# Substitutions in a minibinder against an FBD domain-containing protein

The target was an FBD domain-containing protein from Ericales.

Target sequence: MVPIFVSLLYWQKLKIFEARISPDVGCLVISQLADWCKNMTEIRLHGSVLMEREVTCLVEGLSGLKILDVCESTLSCAALGIMLDGRLKCVREINVLHCKFVGNNGEDARADYLDFRVFRDEMLEKACGMKSLKKFVHCLEGTCLHCKNRSSENK

Starting minibinder: MSAKEKILILLFQLIAELLKQIIKKKKKKAEKILRFKFSDGGKPGILEFRVTVEKDDDDDLRIKIEELN

Predicted structure:
């Protein structure tokens, strides 16, 4: 728990959070925002790493969230499932464009075509089931040149 | 106390200070750079964060945290 020197009312006035910080610090910041800044409507975390723990904090703590933009980040497959499990009742936009998806062992989820196709179909079905969601931005359905180039650069 | 926990405390203390400037002193924007010096394997390093709190046209408060080189 981080000491707070301002009244809780000040923290509750925060609506928009945008960050480009390293994953090590970012995960701690996310958990504190979810605990204290309950009226957040928009979160943008670009180039970050989000696992189940971070996303669970967001969906459980920030029920009024309208925009969740994590483009160009690394996500666990389970983390995407949590974003789309319906607990974000007010969310209108989720952006996971150009994300790297990793499995339980840290392996690239795109490496196994059949497993990734099952994952893709499950996530698209979950997104369709979210009544408030108007915009789901992703590159799950085809070959993405951006994601392809990232893979070849790692060699 | 770990270095990560120290950084978190300092970031939130700075955010609170900037919030106070916006709310109590009626400013629209407050910004400051936080520098954190550390030692990693005996080598000194510096983490720098630009922290901005501002009130937009709809009177909504926003935070931006940007790690610098």
């Amino acid at each position: 728990m981080v000491p707070i020197f301002v009244s809780l009312l000040y923290w509750q006035k925060l609506k928009i959070f945008e960050a480009r910080i390293s994953p090590d610090v970012g995960c701690l910041v996310i958990s504190q925002l979810a605990d204290w800044c309950k009226n957040m409507t928009e979160i943008r975390l670009h180039g970050s790493v989000l696992m189940e723990r971070e996303v669970t904090c967001l969906v459980e703590g920030l029920s009024g969230l309208k925009i969740l933009d994590v483009c160009e980040s690394t996500l666990s497959c389970a983390a995407l499932g949590i974003m789309l499990d319906g607990r974000l009742k007010c969310v209108r936009e989720i952006n996971v464009l150009h994300c790297k998806f990793v499995g339980n062992n840290g392996e690239d989820a795109r490496a196994d075509y059949l497993d990734f196709r099952v994952f893709r179909d499950e996530m698209l079905e979950k997104a369709c089931g979210m009544k408030s969601l108007k915009k789901f931005v992703h590159c799950l359905e085809g070959t993405c040149l951006h994601c392809k180039n990232r893979s070849s650069e790692n060699k | 106390m770990s270095a990560k926990e120290k950084i978190l405390i300092l970031l939130f203390q700075l955010i609170a200070e900037l919030l106070k400037q916006i709310i109590k002193k009626k400013k629209k924007k407050a910004e400051k750079i936080l520098r954190f010096k550390f030692s990693d394997g005996g080598k000194p390093g510096i983490l720098e964060f630009r922290v901005t709190v501002e009130k937009d046209d709809d009177d909504d408060l926003r935070i931006k945290i940007e790690e610098l080189n």

All structures and binding effects described here are computed predictions that only experiments could confirm.

## Step 1: Phe12→Leu + Phe49→His + Leu61→Trp + Lys64→Asp

The starting design served as the first reference. Its Phe12, on the first helix, touched target Val2, Trp11, Val29 and Gln32. On the binder's strands, Phe49 met target Ile21, Leu61 met target Lys13 and Leu14, and Lys64 met target Glu18.

The variant was predicted to bind far worse. Leu12 no longer reached target Val2 or Val29, and Asp64 only grazed target Glu18, while His49 and Trp61 kept their partners. Lost aromatic bulk at position 12 and an acid beside a glutamate were both plausible causes.

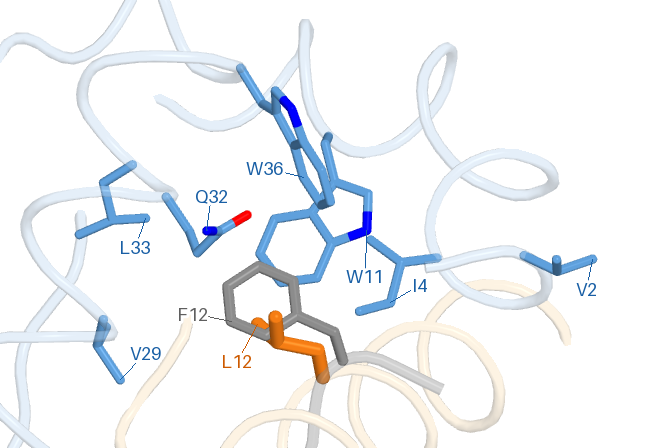
Phe12→Leu near target Val2, Trp11, Val29 and Gln32, with the old side chain gray, the new one orange and target residues blue. Each close-up shows one of several predicted models, with close polar atoms joined by dashes; only those that persist from model to model count as bonds in the text.

## Step 2: Ile15→Val + Ile23→Pro + Asp60→Val + Lys64→His

Binder Ile15, Ile23, Asp60 and Lys64 lay against target Trp11, Tyr10, Lys15 and Glu18, respectively.

The combination was predicted to be strongly deleterious. Although Val60 added target Ile16 and His64 hydrogen-bonded to target Glu18, Pro23 lost the tyrosine, and contacts shifted at the helix's other end. Proline lacks the amide hydrogen that helical bonding requires, so it may have distorted the helix.

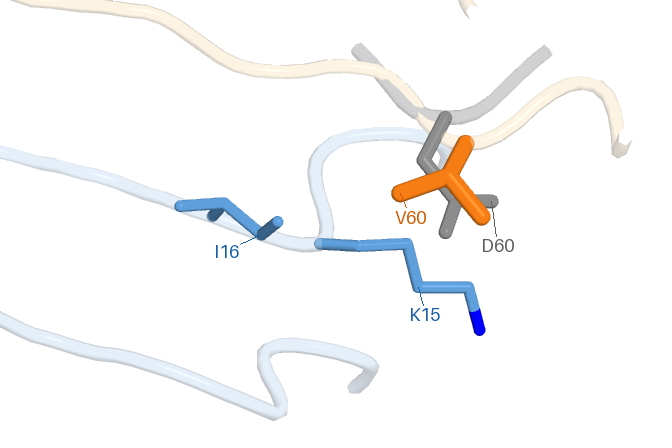
Asp60→Val beside target Lys15 and Ile16.

## Step 3: Leu11→Phe + Lys64→Asp + Glu66→Gln

Binder Leu11 brushed target Val25 and Val29, Lys64 rested on target Glu18, and Glu66 scarcely reached target Arg20.

This design ranked far worse than the reference. Phe11 settled against target Val25, but neighbouring Phe12 lost target Val29. Asp64 brought a negative charge close to target Glu18, suggesting repulsion as one cause.

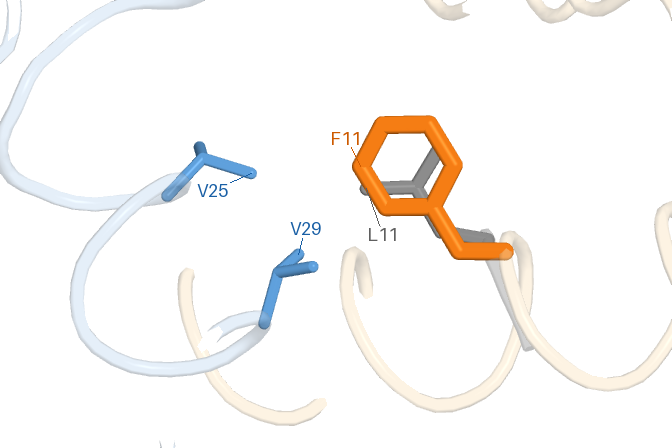
Leu11→Phe beside target Val25 and Val29.

## Step 4: Leu19→Asn + Ile65→Val

Binder Leu19 contacted target Trp11. Ile65 touched target Phe17 and Ile21, and its backbone paired with target Glu18 and Arg20, as in a β-sheet.

The pair was predicted to impair binding. Val65 preserved those contacts, whereas Asn19 exchanged target Trp11 for Tyr10. A short polar amide was probably a poor replacement for leucine beside the tryptophan ring.

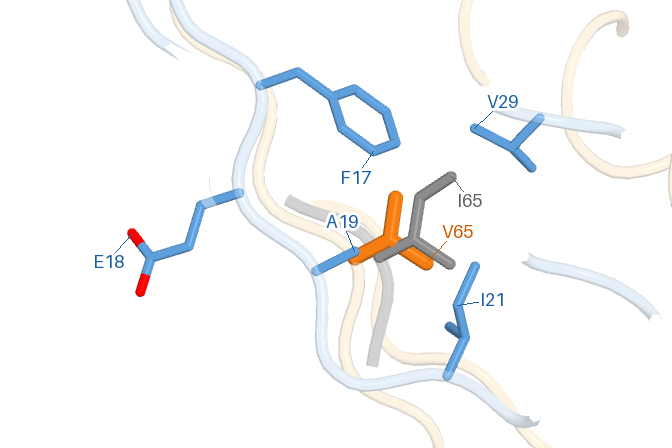
Ile65→Val near target Phe17 and Ile21.

## Step 5: Leu8→Ile + Phe12→Met + Leu61→Glu + Glu67→Thr

Binder Leu8 and Phe12 both contacted target Val29 and Gln32, and Leu61 lay against target Lys13 and Leu14. Glu67 touched target Ile21 and hydrogen-bonded to Arg20 and Ser22.

The modelled interface deteriorated. Ile8 lost target Gln32, Met12 lost target Val2 and Val29, Glu61 lost target Lys13, and Thr67 lost target Ile21 and Ser22. Backbone pairing survived, so thinner side-chain contact was the likely cost.

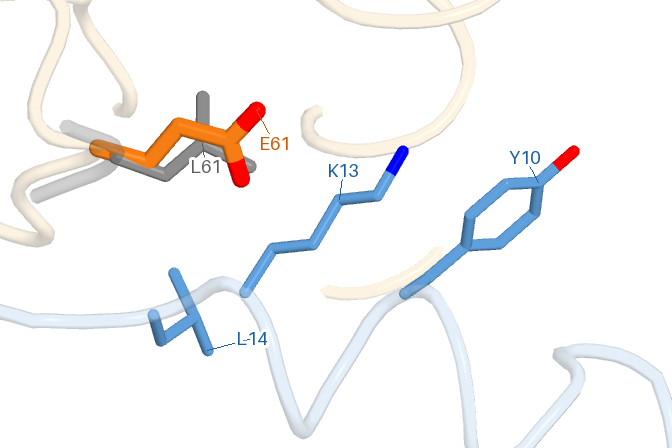
Leu61→Glu near target Tyr10, Lys13 and Leu14.

## Step 6: Leu19→Met + Leu61→Phe

These binder leucines faced one stretch of the target, the first at its Trp11 and the second at its Lys13 and Leu14.

Together the substitutions were predicted to be beneficial, and both entered the reference. Met19 spanned target Tyr10 and Trp11, and Phe61 added a backbone hydrogen bond to target Lys13. Elsewhere, Phe12 reached target Leu33 and Asp60 formed a salt bridge with target Lys15. Longer nonpolar side chains may have fitted this surface more closely.

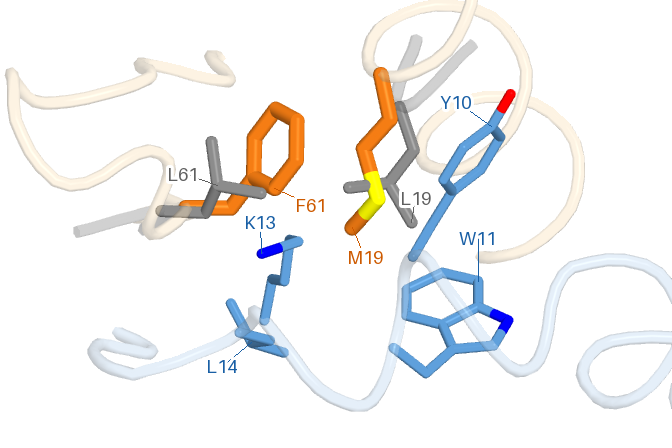
Leu61→Phe and Leu19→Met around target Tyr10, Trp11, Lys13 and Leu14.

## Step 7: Lys64→Glu + Ile65→Phe

On the binder's pairing strand, Lys64 faced target Glu18, while Ile65 faced target Phe17 and Ile21.

The variant ranked far worse than the new reference. Phe65 added target Ala19, but Phe12 lost target Val29. Glu64 placed like charge beside target Glu18, which also gained a salt bridge to binder Arg62. Repulsion, crowding by the new ring, or both could have outweighed the gains.

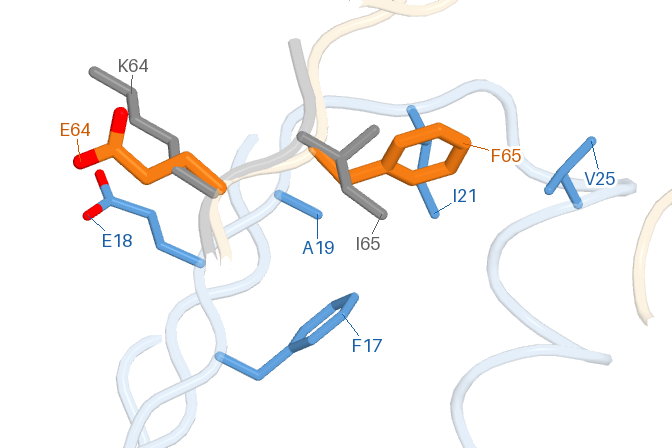
Ile65→Phe and Lys64→Glu near target Phe17, Glu18, Ala19 and Ile21.

## Step 8: Lys20→Trp + Ile63→Val + Ile65→Phe

Binder Lys20 leaned on target Tyr10, Ile63 on target Leu14 and Phe17, and Ile65 on target Phe17 and Ile21.

The set was predicted to impair binding severely. Val63 kept its partners, but Trp20 hardly met the tyrosine and Phe65 traded target Phe17 for Ala19. Binder Phe12 again lost target Val29, hinting that a ring at position 65 disturbed the helix's fit.

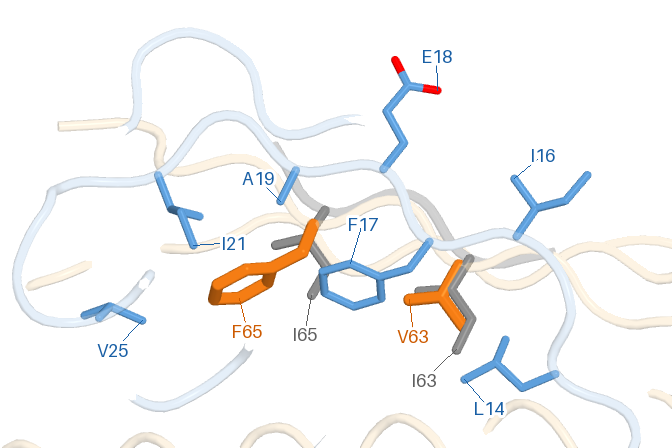
Ile65→Phe and Ile63→Val near target Leu14, Phe17, Ala19 and Ile21.

## Step 9: Met1→Phe + Phe12→Trp + Ile65→Val + Glu66→Lys

Binder Met1 had no stable partner, and Glu66 only skimmed target Arg20. Phe12 contacted target Trp11, Val29, Gln32 and Leu33, and Ile65 contacted target Phe17 and Ile21.

The changes were predicted to be neutral and were not retained. Phe1 met the target's Met1, and Trp12 gained target Val2 and Pro3 but gave up Val29. Contacts at positions 65 and 66 were unchanged. Valine thus seemed tolerable at 65, pointing toward Asn19 as the liability in step 4.

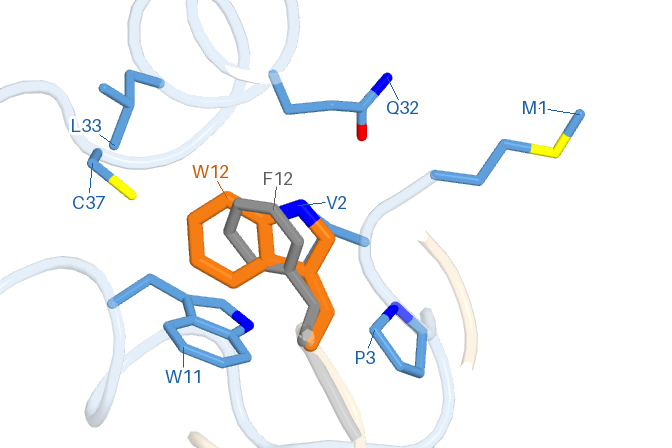
Phe12→Trp among target Val2, Pro3, Trp11, Gln32 and Leu33.

## Step 10: Leu8→Glu + Lys20→Arg + Phe61→His + Ile65→Trp

Binder Leu8 sat against target Leu28, Val29 and Gln32, and Lys20 against target Tyr10. Phe61 covered target Lys13 and Leu14, and Ile65 covered target Phe17 and Ile21.

The design was predicted to bind far worse. It could not be placed reliably on the target, so its contacts offered no explanation. A charge in a nonpolar patch at position 8 and excess bulk at 65 were chemically reasonable suspects.

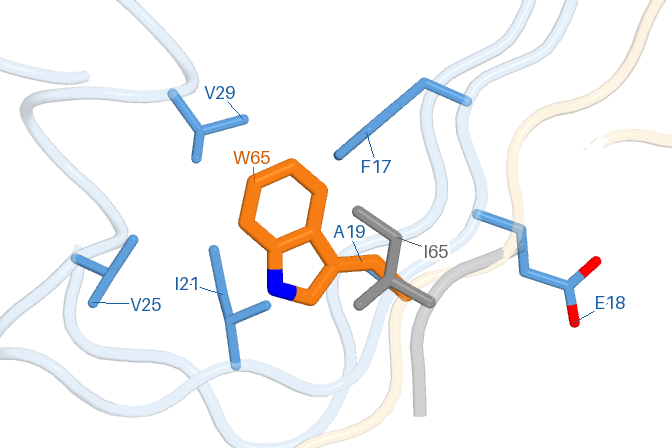
Ile65→Trp with target Phe17, Ala19 and Ile21.

## Step 11: Met1→Gln + Leu8→Ala + Asp60→Pro + Glu67→Trp

Binder Met1 made no lasting contact, Leu8 touched target Leu28, Val29 and Gln32, and Asp60 was salt-bridged to target Lys15. Glu67 hydrogen-bonded to the target backbone at Arg20 and Ser22.

The combination was predicted to be deleterious. Ala8 retained only target Leu28, and Pro60 could not form the salt bridge. Trp67 spread over target Ile21, Ser22 and Pro23 but lost the hydrogen bond to the serine. Its added surface apparently did not repay these losses.

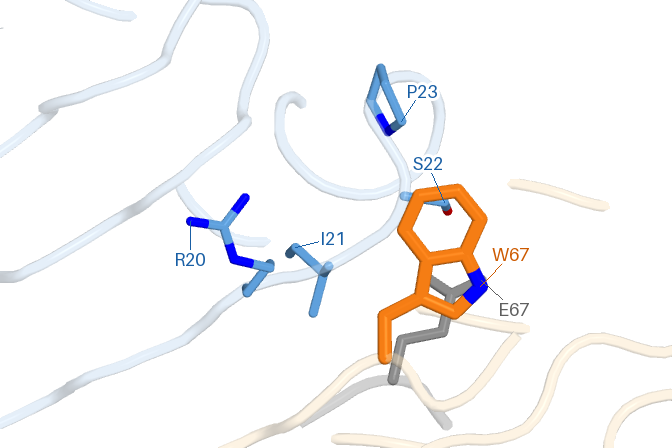
Glu67→Trp beside target Arg20, Ile21, Ser22 and Pro23.

## Step 12: Gln13→Leu + Ile23→Phe + Lys64→His

In the reference, Gln13 touched target Pro3, Ile23 touched target Tyr10, and Lys64 touched target Glu18.

The variant ranked about the same, and the reference stood. Leu13 had no consistent partner, while Phe23 and His64 maintained the earlier contacts. Histidine therefore seemed acceptable at position 64, making it a less likely cause of the decline in step 2.

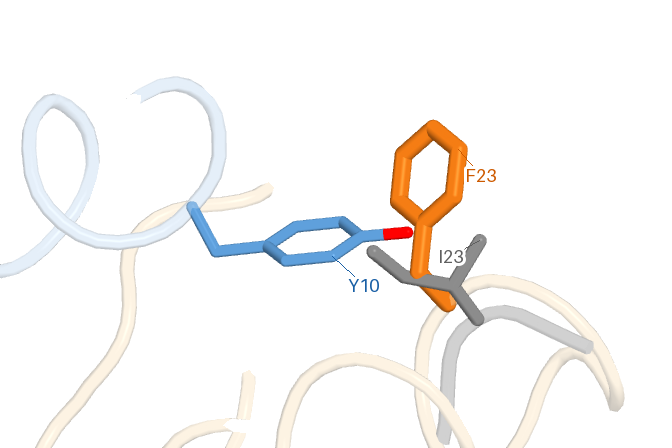
Ile23→Phe beside target Tyr10.

## Step 13: Ala16→Leu + Lys20→Asp

One turn apart on the binder helix, Ala16 touched only target Trp11, and Lys20 only target Tyr10.

The pair was predicted to improve binding and was carried forward. Leu16 reached target Val2, Ser7, Tyr10 and Trp11, while Asp20 contacted target Val2 and hydrogen-bonded to the tyrosine. Binder Asp59 gained a salt bridge to target Lys13, although Phe12 lost target Leu33 and Met19 lost target Trp11. Leucine probably filled space that alanine had left empty, but its contribution could not be separated from the aspartate's.

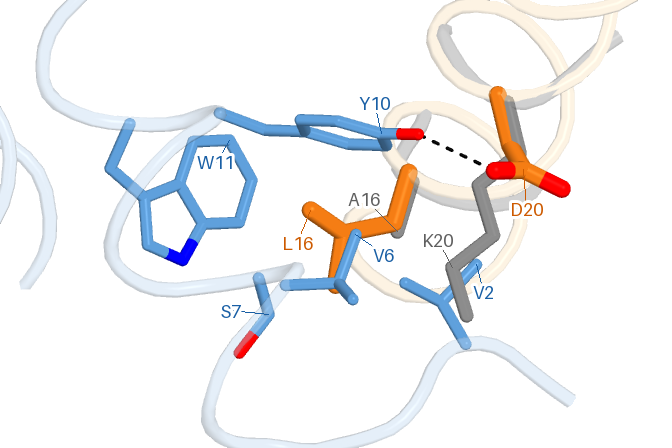
Ala16→Leu and Lys20→Asp near target Val2, Ser7, Tyr10 and Trp11.

## Step 14: Asp59→Gly + Asp60→Asn + Glu67→Gln

Binder Asp59 and Asp60 formed salt bridges with target Lys13 and Lys15, respectively. Glu67 engaged target Arg20, Ile21 and Ser22.

This design ranked better and became the reference. Both salt bridges disappeared, though Asn60 still touched target Lys15. Gln67 kept the glutamate's contacts, and Met19 regained target Trp11. The contacts did not readily explain the gain, but the salt bridges appeared dispensable.

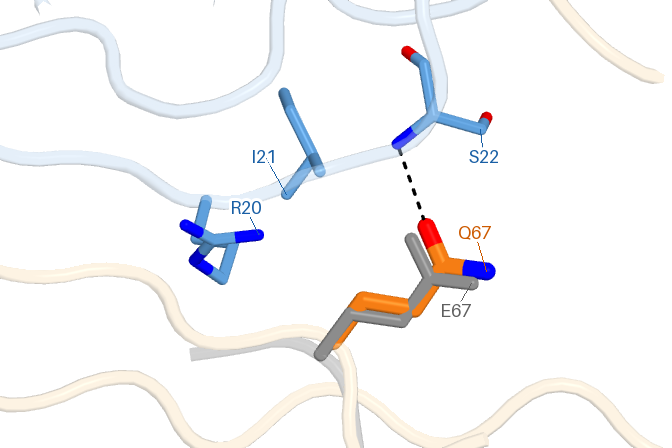
Glu67→Gln beside target Arg20, Ile21 and Ser22.

## Step 15: Lys4→Arg + Phe49→Leu + Ile63→Val

Binder Lys4 lay along target Asp24 and Leu28, Phe49 met target Ile21, and Ile63 met target Leu14 and Phe17.

The set was predicted to be neutral and was not adopted. Leu49 and Val63 kept their partners, while Arg4 lost target Leu28 and Phe61 lost its backbone bond to target Ile16. Added contacts with target Leu33 and Ala19 may have compensated.

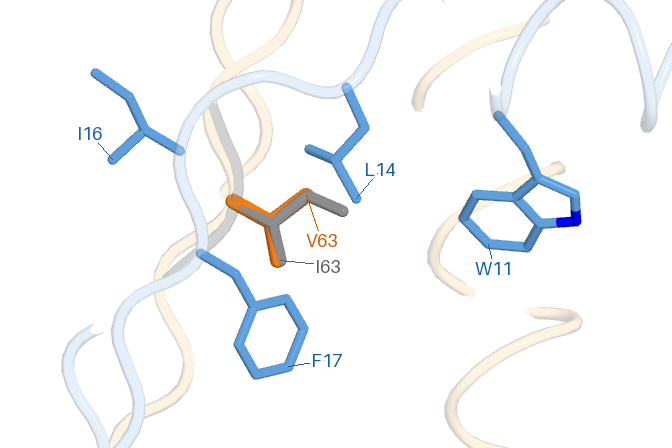
Ile63→Val near target Trp11, Leu14, Ile16 and Phe17.

## Step 16: Lys4→Glu + Ile23→Val + Ile63→Val + Glu66→Leu

Binder Lys4 contacted target Asp24 and Leu28, Ile23 met target Tyr10, and Ile63 met target Leu14 and Phe17. Glu66 made only glancing contact with target Arg20.

The modelled interface improved, and all four substitutions were kept. Both valines preserved the earlier contacts, and Leu66 now rested against target Arg20. Glu4 touched target Asp24 and Val25, despite sharing the aspartate's charge. Leucine may have suited the arginine's aliphatic stem, although no variant tested it alone.

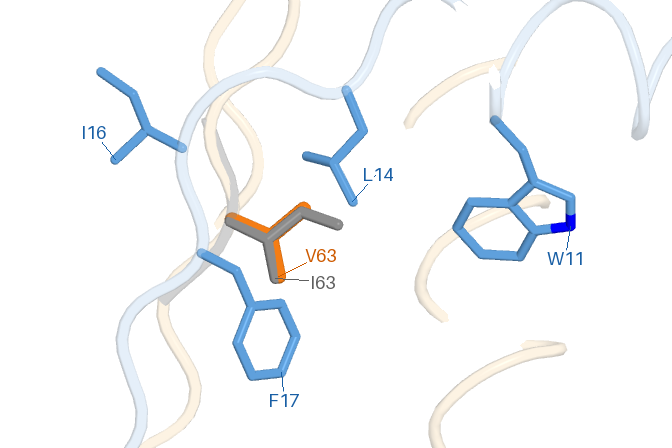
Ile63→Val with target Trp11, Leu14, Ile16 and Phe17.

## The final design and the target's preferences

Step 16 produced the best design, which had a confidently modelled interface and was predicted to bind far better than the start. It carried Lys4→Glu + Ala16→Leu + Leu19→Met + Lys20→Asp + Ile23→Val + Asp59→Gly + Asp60→Asn + Leu61→Phe + Ile63→Val + Glu66→Leu + Glu67→Gln.

Final sequence: MSAEEKILILLFQLILELMDQIVKKKKKKAEKILRFKFSDGGKPGILEFRVTVEKDDDGNFRVKILQLN

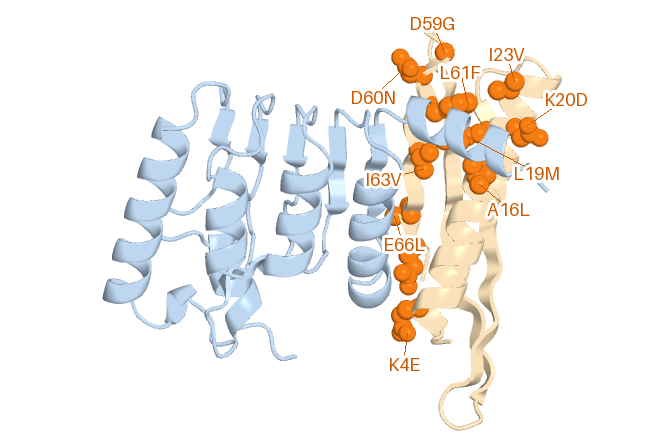
The final complex, with the target pale blue, the binder pale orange and side chains that differ from the start as orange spheres.

The predictions favored a binder that presented a largely nonpolar helix face alongside a pairing strand. On the helix, they favored leucine at 8 and an aromatic ring at 12, facing the target around Val29 and Gln32. Around target Tyr10 and Trp11, they favored leucine at 16, methionine at 19, a hydrogen-bonding aspartate at 20 and a nonpolar side chain at 23.

Binder positions 61, 63, 65 and 67 carried the backbone pairing with the target between Lys13 and Arg20. The preferred side chains were phenylalanine at 61, isoleucine or valine at 63 and 65, and glutamine or glutamate at 67 to reach target Ser22. Lysine or histidine suited 64, and leucine suited 66.

Designs ranked worse when they had an acid at binder position 64, an aromatic ring at 65, proline at 23, a small or charged residue at 8, or a polar one at 19 or 61. Each came with other substitutions, so these cautions remain inferences, best supported at 64 and 65, where the pattern recurred.